Substitutions in a minibinder against fungal rhamnose mutarotase

The target was a fungal rhamnose mutarotase, with the sequence: MPETRRIGQIIRLKPECLQAYKDCHAAAWPAVLKQIKDCNISDYSIYFDDRSYTLFATMKWTGTDFEADMESMKANPEVRRWWEMTDSMQETLVDGSTGSTDSKGWWKDLEEVFRCE

The starting binder had the sequence: MKEEFIRLIKALAEAIVKGDEKSASRYFRALFRNMENFDEEEYRYFIKVFRKVLKILRARMKKDRRDRRFFGDDDQ

Structure prediction before any mutation:
């Protein structure tokens, strides 16, 4: 049976990059959107807080092998090109991470403290 | 490199130099929309230009902050 996992993550946005960040997501690549869907990710939203310059991501994962899906994401050349661009606009909260393909992670994972089905 | 790509890069650069943020946003969106179709040379060139643009914007933000908070000569 598919698992359901809800993911919440944060990262900082470089202040000079706000408009470029919005512009690239207004023009998100179909190949990246397809990979997200193929990796069983849905309900993907990114929110922005203009006081702390924090990006908040939420998503649902409904696959059967989370690690395999994440490895497929990292292996996709179009996703890697996308991340090279978006990583350059962000400041990670994950010590020592070099980017979205780093095994340490790039966005900081948050603890889920409440869910209402 | 394709003529349309070069045209968009030049237009973006001009908009950035002039401080025309609305035009710069339009040209960025056009370039971002076309990035799936960039060959490797176009992709690398765009990333180089993109980094330079961000550096310019960062420097302008730092200057604006200094001008608001800076103690200097009495010429206000």
């Amino acid at each position: 049976m598919p698992e359901t996992r809800r993911i919440g993550q944060i990262i900082r946005l470089k202040p000079e990059c706000l408009q470029a960040y919005k512009d690239c997501h207004a023009a998100a690549w179909p190949a990246v959107l397809k990979q997200i869907k193929d990796c069983n990710i849905s309900d993907y939203s990114i929110y922005f807080d203009d006081r702390s310059y924090t990006l908040f991501a939420t998503m649902k994962w409904t696959g059967t092998d989370f690690e395999a899906d994440m490895e497929s994401m990292k292996a996709n050349p179009e996703v890697r090109r996308w991340w090279e661009m978006t990583d350059s606009m962000q400041e990670t909260l994950v010590d020592g991470s070099t980017g979205s393909t780093d095994s340490k992670g790039w966005w900081k994972d948050l603890e889920e403290v409440f869910r209402c089905e | 490199m394709k003529e349309e790509f070069i045209r968009l890069i030049k237009a973006l650069a001009e908009a950035i130099v002039k401080g025309d943020e609305k035009s710069a946003s339009r040209y960025f969106r056009a370039l971002f929309r076309n990035m799936e179709n960039f060959d490797e040379e176009e992709y690398r060139y765009f990333i180089k230009v993109f980094r330079k643009v961000l550096k310019i914007l960062r420097a302008r933000m730092k200057k604006d902050r200094r001008d608001r908070r800076f103690f200097g000569d009495d010429d206000q």

All structures and effects on binding were computed, not measured.

Step 1 made the substitution L54V in the binder's third helix, where Leu54 rested against target Cys17. On this prediction, L54V would make binding about the same. The valine touched both Glu16 and Cys17 of the target, so a shorter hydrophobic side chain seemed adequate here. The starting design remained the parent, the best design so far and the basis for the next step.

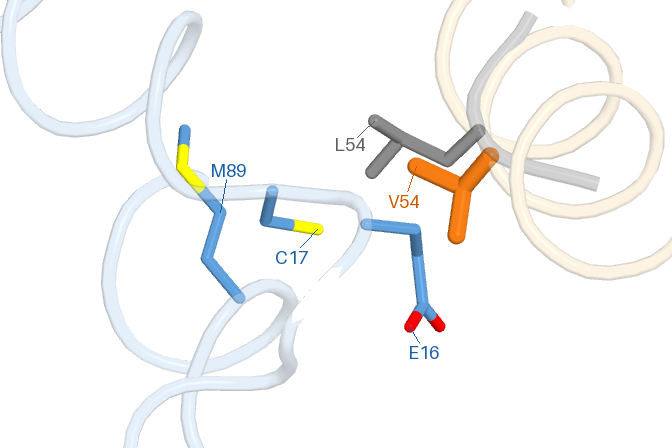
L54V beside target Glu16, Cys17 and Met89, with the old side chain in gray, the new one in orange and target residues in blue. These views use one predicted model apiece and draw its polar contacts as dashes; some don't hold up in repeat predictions, and the text doesn't count them.

Step 2 introduced R33K in the binder's second helix, where Arg33 lay against Ala27 in a target loop. Once R33K was introduced, the modelled interaction persisted essentially unaltered, and the parent was kept. The lysine only grazed Ala27, which suggested that this contact contributed little.

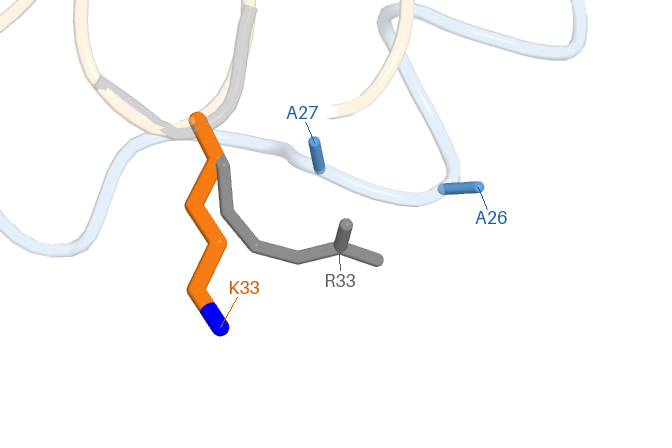
R33K beside target Ala26 and Ala27.

Step 3 tried I47L in the third helix, where Ile47 made only glancing contact with target Glu84 and Met85. The I47L variant was predicted to bind about as well as the parent. Leucine sat more closely against both residues, but the added contact brought no evident benefit, and isoleucine stayed.

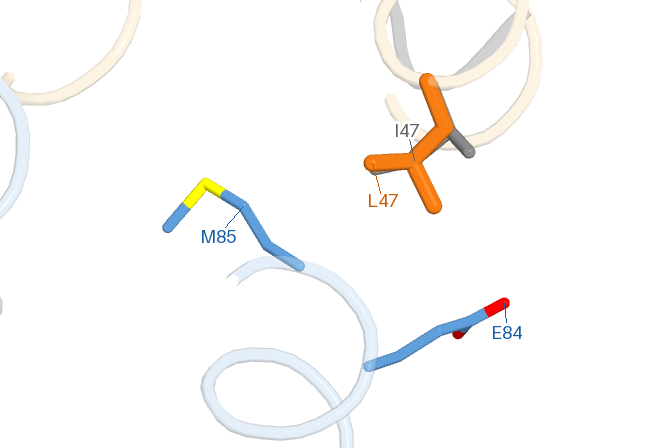
I47L beside target Glu84 and Met85.

Step 4 made Y43F in the third helix. Tyr43 lay against target Arg81 and Glu84, with hydrogen bonds to Glu84 and to the Arg81 backbone. By prediction, Y43F likely made a tighter binder, and the variant became the parent. Phenylalanine gave up the hydrogen bonds but kept the ring against both residues. Possibly those bonds had not repaid the cost of taking the hydroxyl out of water.

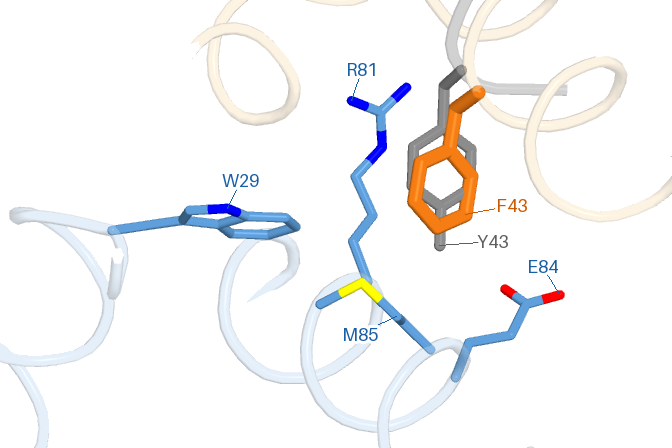
Y43F among target Trp29, Arg81, Glu84 and Met85.

Step 5 combined F43Q and L57F, both in the third helix. Phe43 rested on target Arg81 and Glu84, while Leu57 brushed target Glu16. On this prediction, the pair would make binding far weaker, and it was dropped. The variant could not be placed reliably on the target. Losing the ring at position 43 was a plausible cause, but the two effects could not be separated.

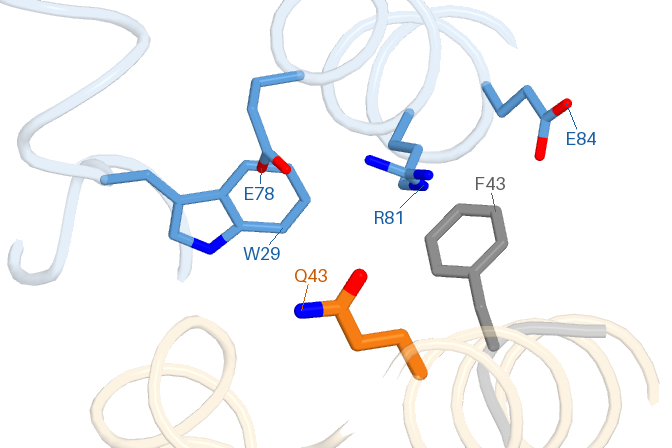
F43Q with target Trp29, Glu78, Arg81 and Glu84.

Step 6 tried R44Q in the third helix, where Arg44 formed a salt bridge with target Glu84. With R44Q in place, the computed interaction weakened, so arginine was retained. The neutral glutamine scarcely reached Glu84, and the missing charge pair probably accounted for the loss.

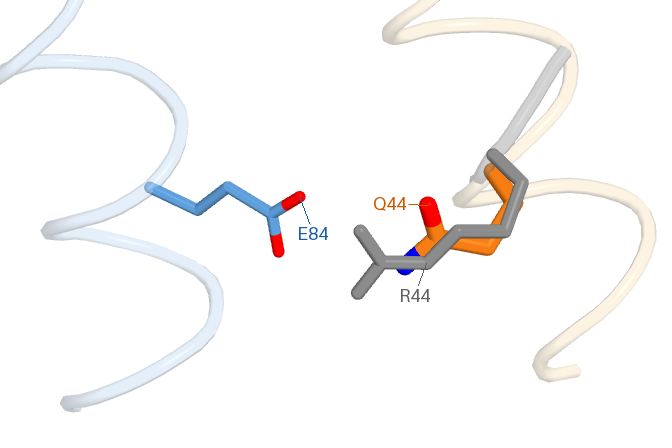
R44Q beside target Glu84.

Step 7 paired R29A in the second helix with L57E in the third. Arg29 lay against target Asp23 and formed a salt bridge with it, and Leu57 lightly touched target Glu16. The double variant was predicted to bind far worse and was set aside. Each new residue only grazed its predecessor's partner, although binder Phe43 gained contact with target Trp29. The lost salt bridge, a new negative charge near Glu16, or both could have been responsible.

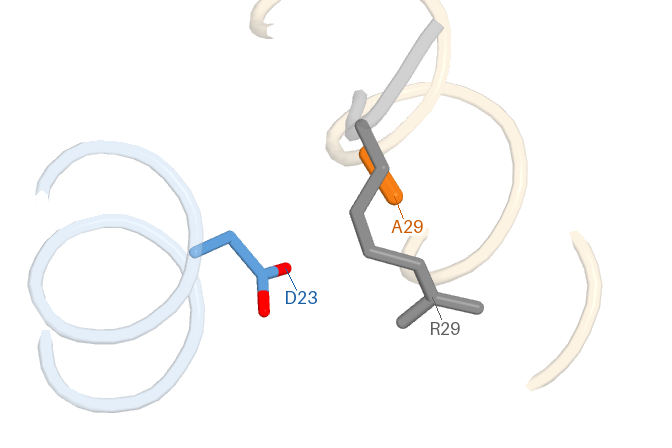
R29A beside target Asp23.

Step 8 made E40F early in the third helix, where Glu40 formed a salt bridge with target Arg81. In the model, E40F likely made a much looser binder than the parent, which was kept. Phenylalanine found no lasting contact with the target. Binder Phe28 reached target Asp23, and binder Met35 gained a backbone hydrogen bond with Arg81, but these apparently could not replace the charge pair.

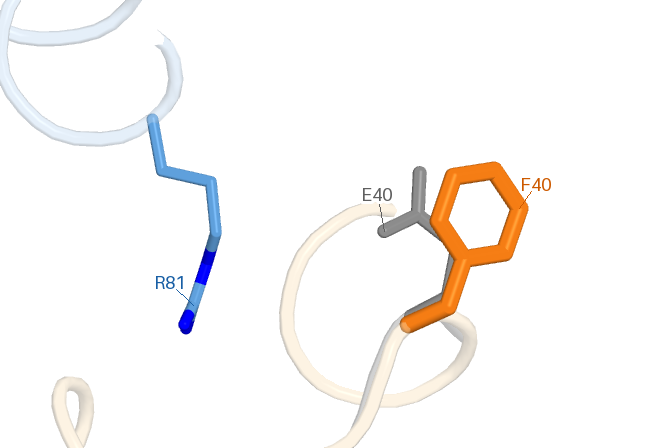
E40F beside target Arg81.

Step 9 returned to binder Arg44, a salt-bridge partner of target Glu84, with R44E. On this prediction, R44E would make binding weaker, and it was not carried forward. The glutamate held no consistent contact with the target. Since both a neutral and an acidic replacement had fallen short, a positive charge appeared useful here.

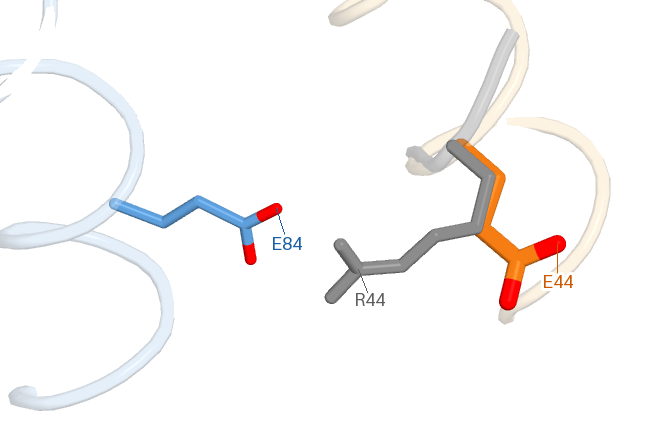
R44E beside target Glu84.

Step 10 tried M35T in the second helix, where Met35 rested against target Trp29 and Met85. Once M35T was introduced, the predicted interaction weakened, and methionine stayed. Threonine touched Trp29 and hydrogen-bonded to it but no longer reached Met85. Binder Phe43 and Phe46 picked up contacts with Trp29 and Met85 respectively, while binder Phe50 left target Ala20. The long, flexible methionine was probably better suited to spanning this hydrophobic patch.

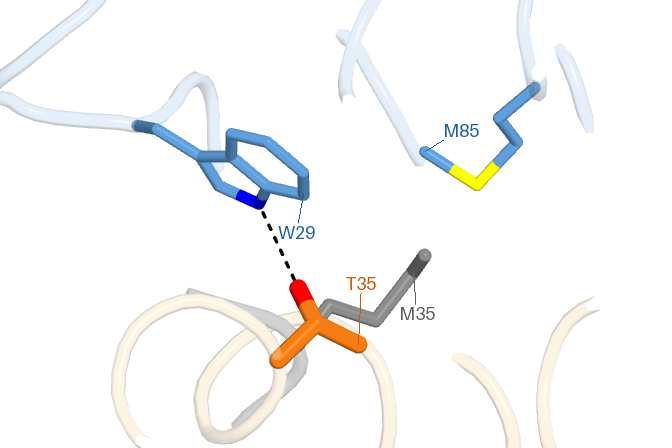
M35T with target Trp29 and Met85.

Step 11 combined E40D and F43L. Glu40 paired its charge with target Arg81, and Phe43 lay across target Arg81 and Glu84. The variant was computed to bind far worse, leaving the parent unchanged. Aspartate preserved the salt bridge, but leucine touched only Arg81, and binder Arg44 lost its bridge to Glu84. The shorter side chains may have disturbed the fit along this target helix, though neither could be blamed individually.

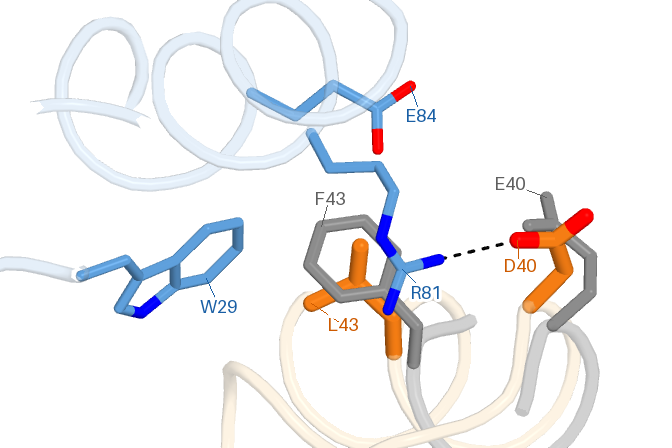
F43L and E40D with target Trp29, Arg81 and Glu84.

Step 12 made F50H in the third helix, where Phe50 sat against target Ala20 and Met89. As modelled, F50H likely made a looser binder, and it was discarded. Histidine kept Met89, exchanged Ala20 for target Met85 and hydrogen-bonded to target Ser88. A more polar ring presumably suited this methionine-lined surface less well, even with the added bond.

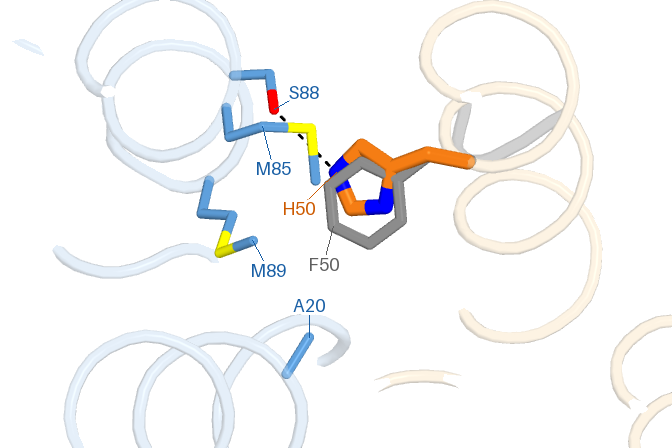
F50H among target Ala20, Met85, Ser88 and Met89.

Step 13 introduced F32K and E40W together. Phe32, in the second helix, contacted target Ala20, Asp23, Cys24 and Met85, and Glu40 bridged to target Arg81. On this prediction, the pair would make binding far weaker, so the parent stood. No dependable bound arrangement emerged. An aromatic residue at position 40 had already been costly in step 8, so E40W might have sufficed, and the lysine's share remained unknown.

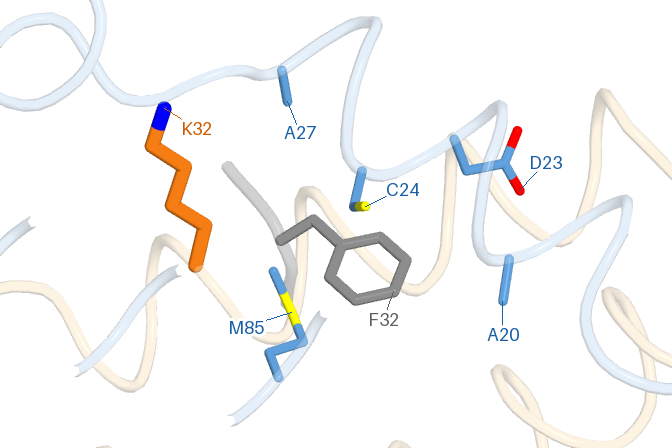
F32K, overlaid on the parent's pose, with target Ala20, Asp23, Cys24, Ala27 and Met85.

Step 14 tried F50P, again replacing the ring that lay on target Ala20 and Met89. With F50P in place, the modelled interaction weakened greatly, and phenylalanine was retained. The binder's position on the target became uncertain. Proline lacks the amide hydrogen that a helix relies on, so it may have distorted the third helix as well as removing a large hydrophobic contact.

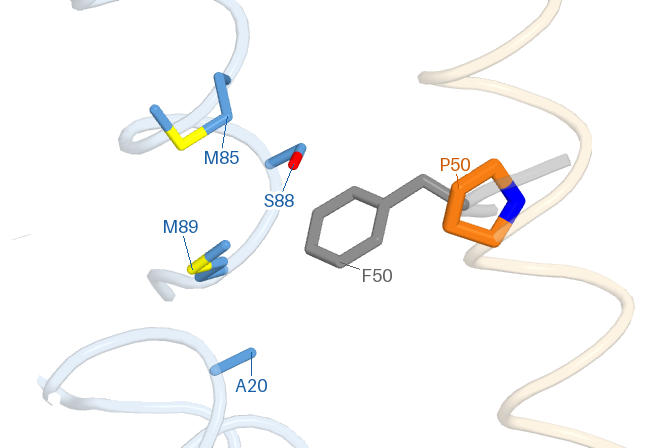
F50P with target Ala20, Met85, Ser88 and Met89.

Step 15 combined L57M and M61L toward the end of the third helix. Leu57 only brushed target Glu16, while Met61 rested on target Pro15 and Glu16. The double variant was predicted to bind better and became the parent. Met57 now lay against Glu16 and Leu61 against Pro15, while binder Phe50 lost contact with target Ala20. The pair perhaps fitted the start of this target helix more snugly, but the gain could not be assigned to either substitution.

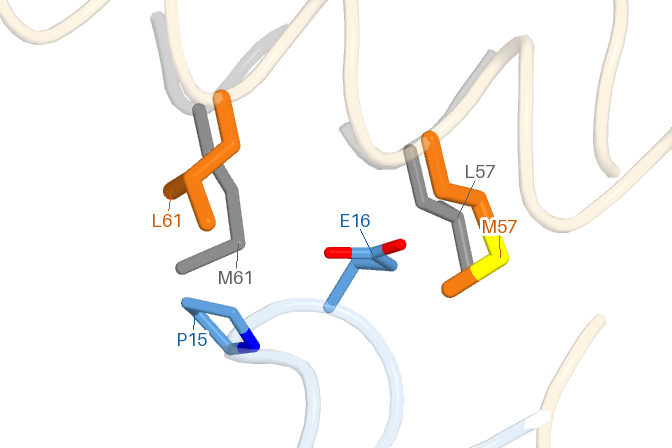
M61L and L57M beside target Pro15 and Glu16.

Step 16 made R58Y in the third helix. Arg58 lay along target Glu16 and formed salt bridges with it and with target Glu91. By prediction, R58Y likely made a much looser binder, and arginine stayed. Tyrosine still touched Glu16 but could pair its charge with neither glutamate, having none to offer. That loss probably outweighed a salt bridge regained between binder Glu40 and target Arg81.

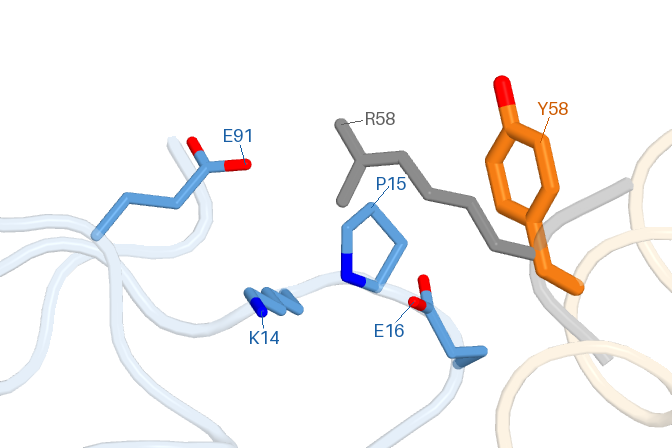
R58Y among target Lys14, Pro15, Glu16 and Glu91.

Step 17 tried F32N in the second helix, replacing the ring that contacted target Ala20, Asp23, Cys24 and Met85. On this prediction, F32N would make binding stronger, and the variant became the parent. Asparagine kept Cys24 and hydrogen-bonded to target Trp29 and the backbone of target Ala27. Binder Phe28 now covered Ala20, Asp23 and Cys24, while binder Met35 lost Met85 and binder Glu36 lost Trp29. The gain plausibly came from adding hydrogen bonds to the target loop while a neighbouring ring took over the vacated surface.

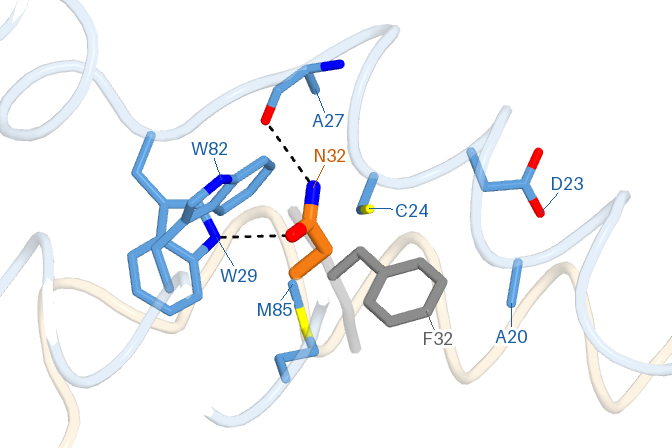
F32N among target Ala20, Asp23, Cys24, Ala27, Trp29 and Met85.

Step 18 made L54I, where Leu54 now touched target Cys17 and Ser88. Once L54I was introduced, the computed interaction remained about the same, and leucine was kept. Isoleucine touched the same residues. Together with step 1, this suggested that the exact shape of the aliphatic side chain mattered little.

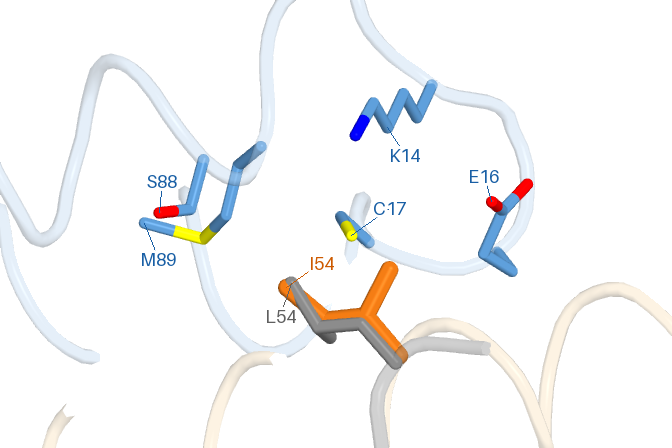
L54I with target Glu16, Cys17, Ser88 and Met89.

The best design overall came from step 17 and carried F32N, Y43F, L57M and M61L. It was predicted to bind far better than the starting design, with a confidently modelled interface.

Its sequence was: MKEEFIRLIKALAEAIVKGDEKSASRYFRALNRNMENFDEEEFRYFIKVFRKVLKIMRARLKKDRRDRRFFGDDDQ

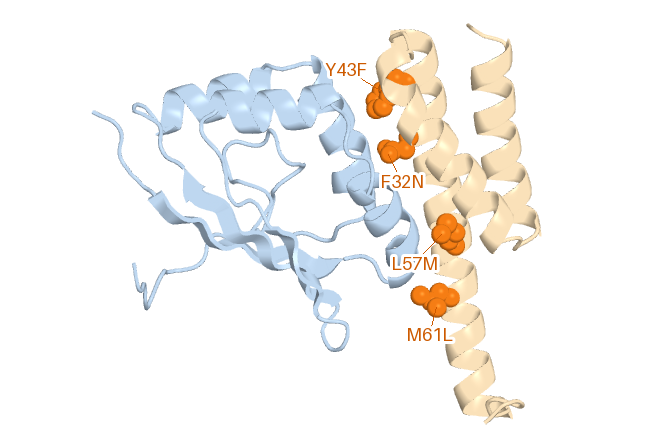
The final complex, with the target in pale blue, the binder in pale orange and the side chains changed from the start as orange spheres.

Taken together, the predictions favored a binder whose second and third helices offered a hydrophobic centre bordered by matching charges. The best-supported charges were binder Glu40 facing target Arg81, Arg44 facing target Glu84, and Arg58 facing target Glu16 and Glu91. Binder Arg29 and Arg51 also formed salt bridges, with target Asp23 and Glu84 respectively, but neither was tested alone.

Among the binder's hydrophobic positions, the predictions favored phenylalanine over tyrosine at 43 against target Arg81 and Glu84, phenylalanine at 50 against target Met85 and Met89, and methionine at 35 against target Trp29. At 32 they preferred asparagine, hydrogen-bonded to the target loop, with binder Phe28 covering the adjacent helix. Met57 and Leu61 were favored as a pair near target Pro15 and Glu16, while binder positions 33, 47 and 54 tolerated conservative exchanges. The changes to avoid were removing or reversing the paired charges, putting more polar residues at 35 or 50, and placing proline in the middle of the third helix.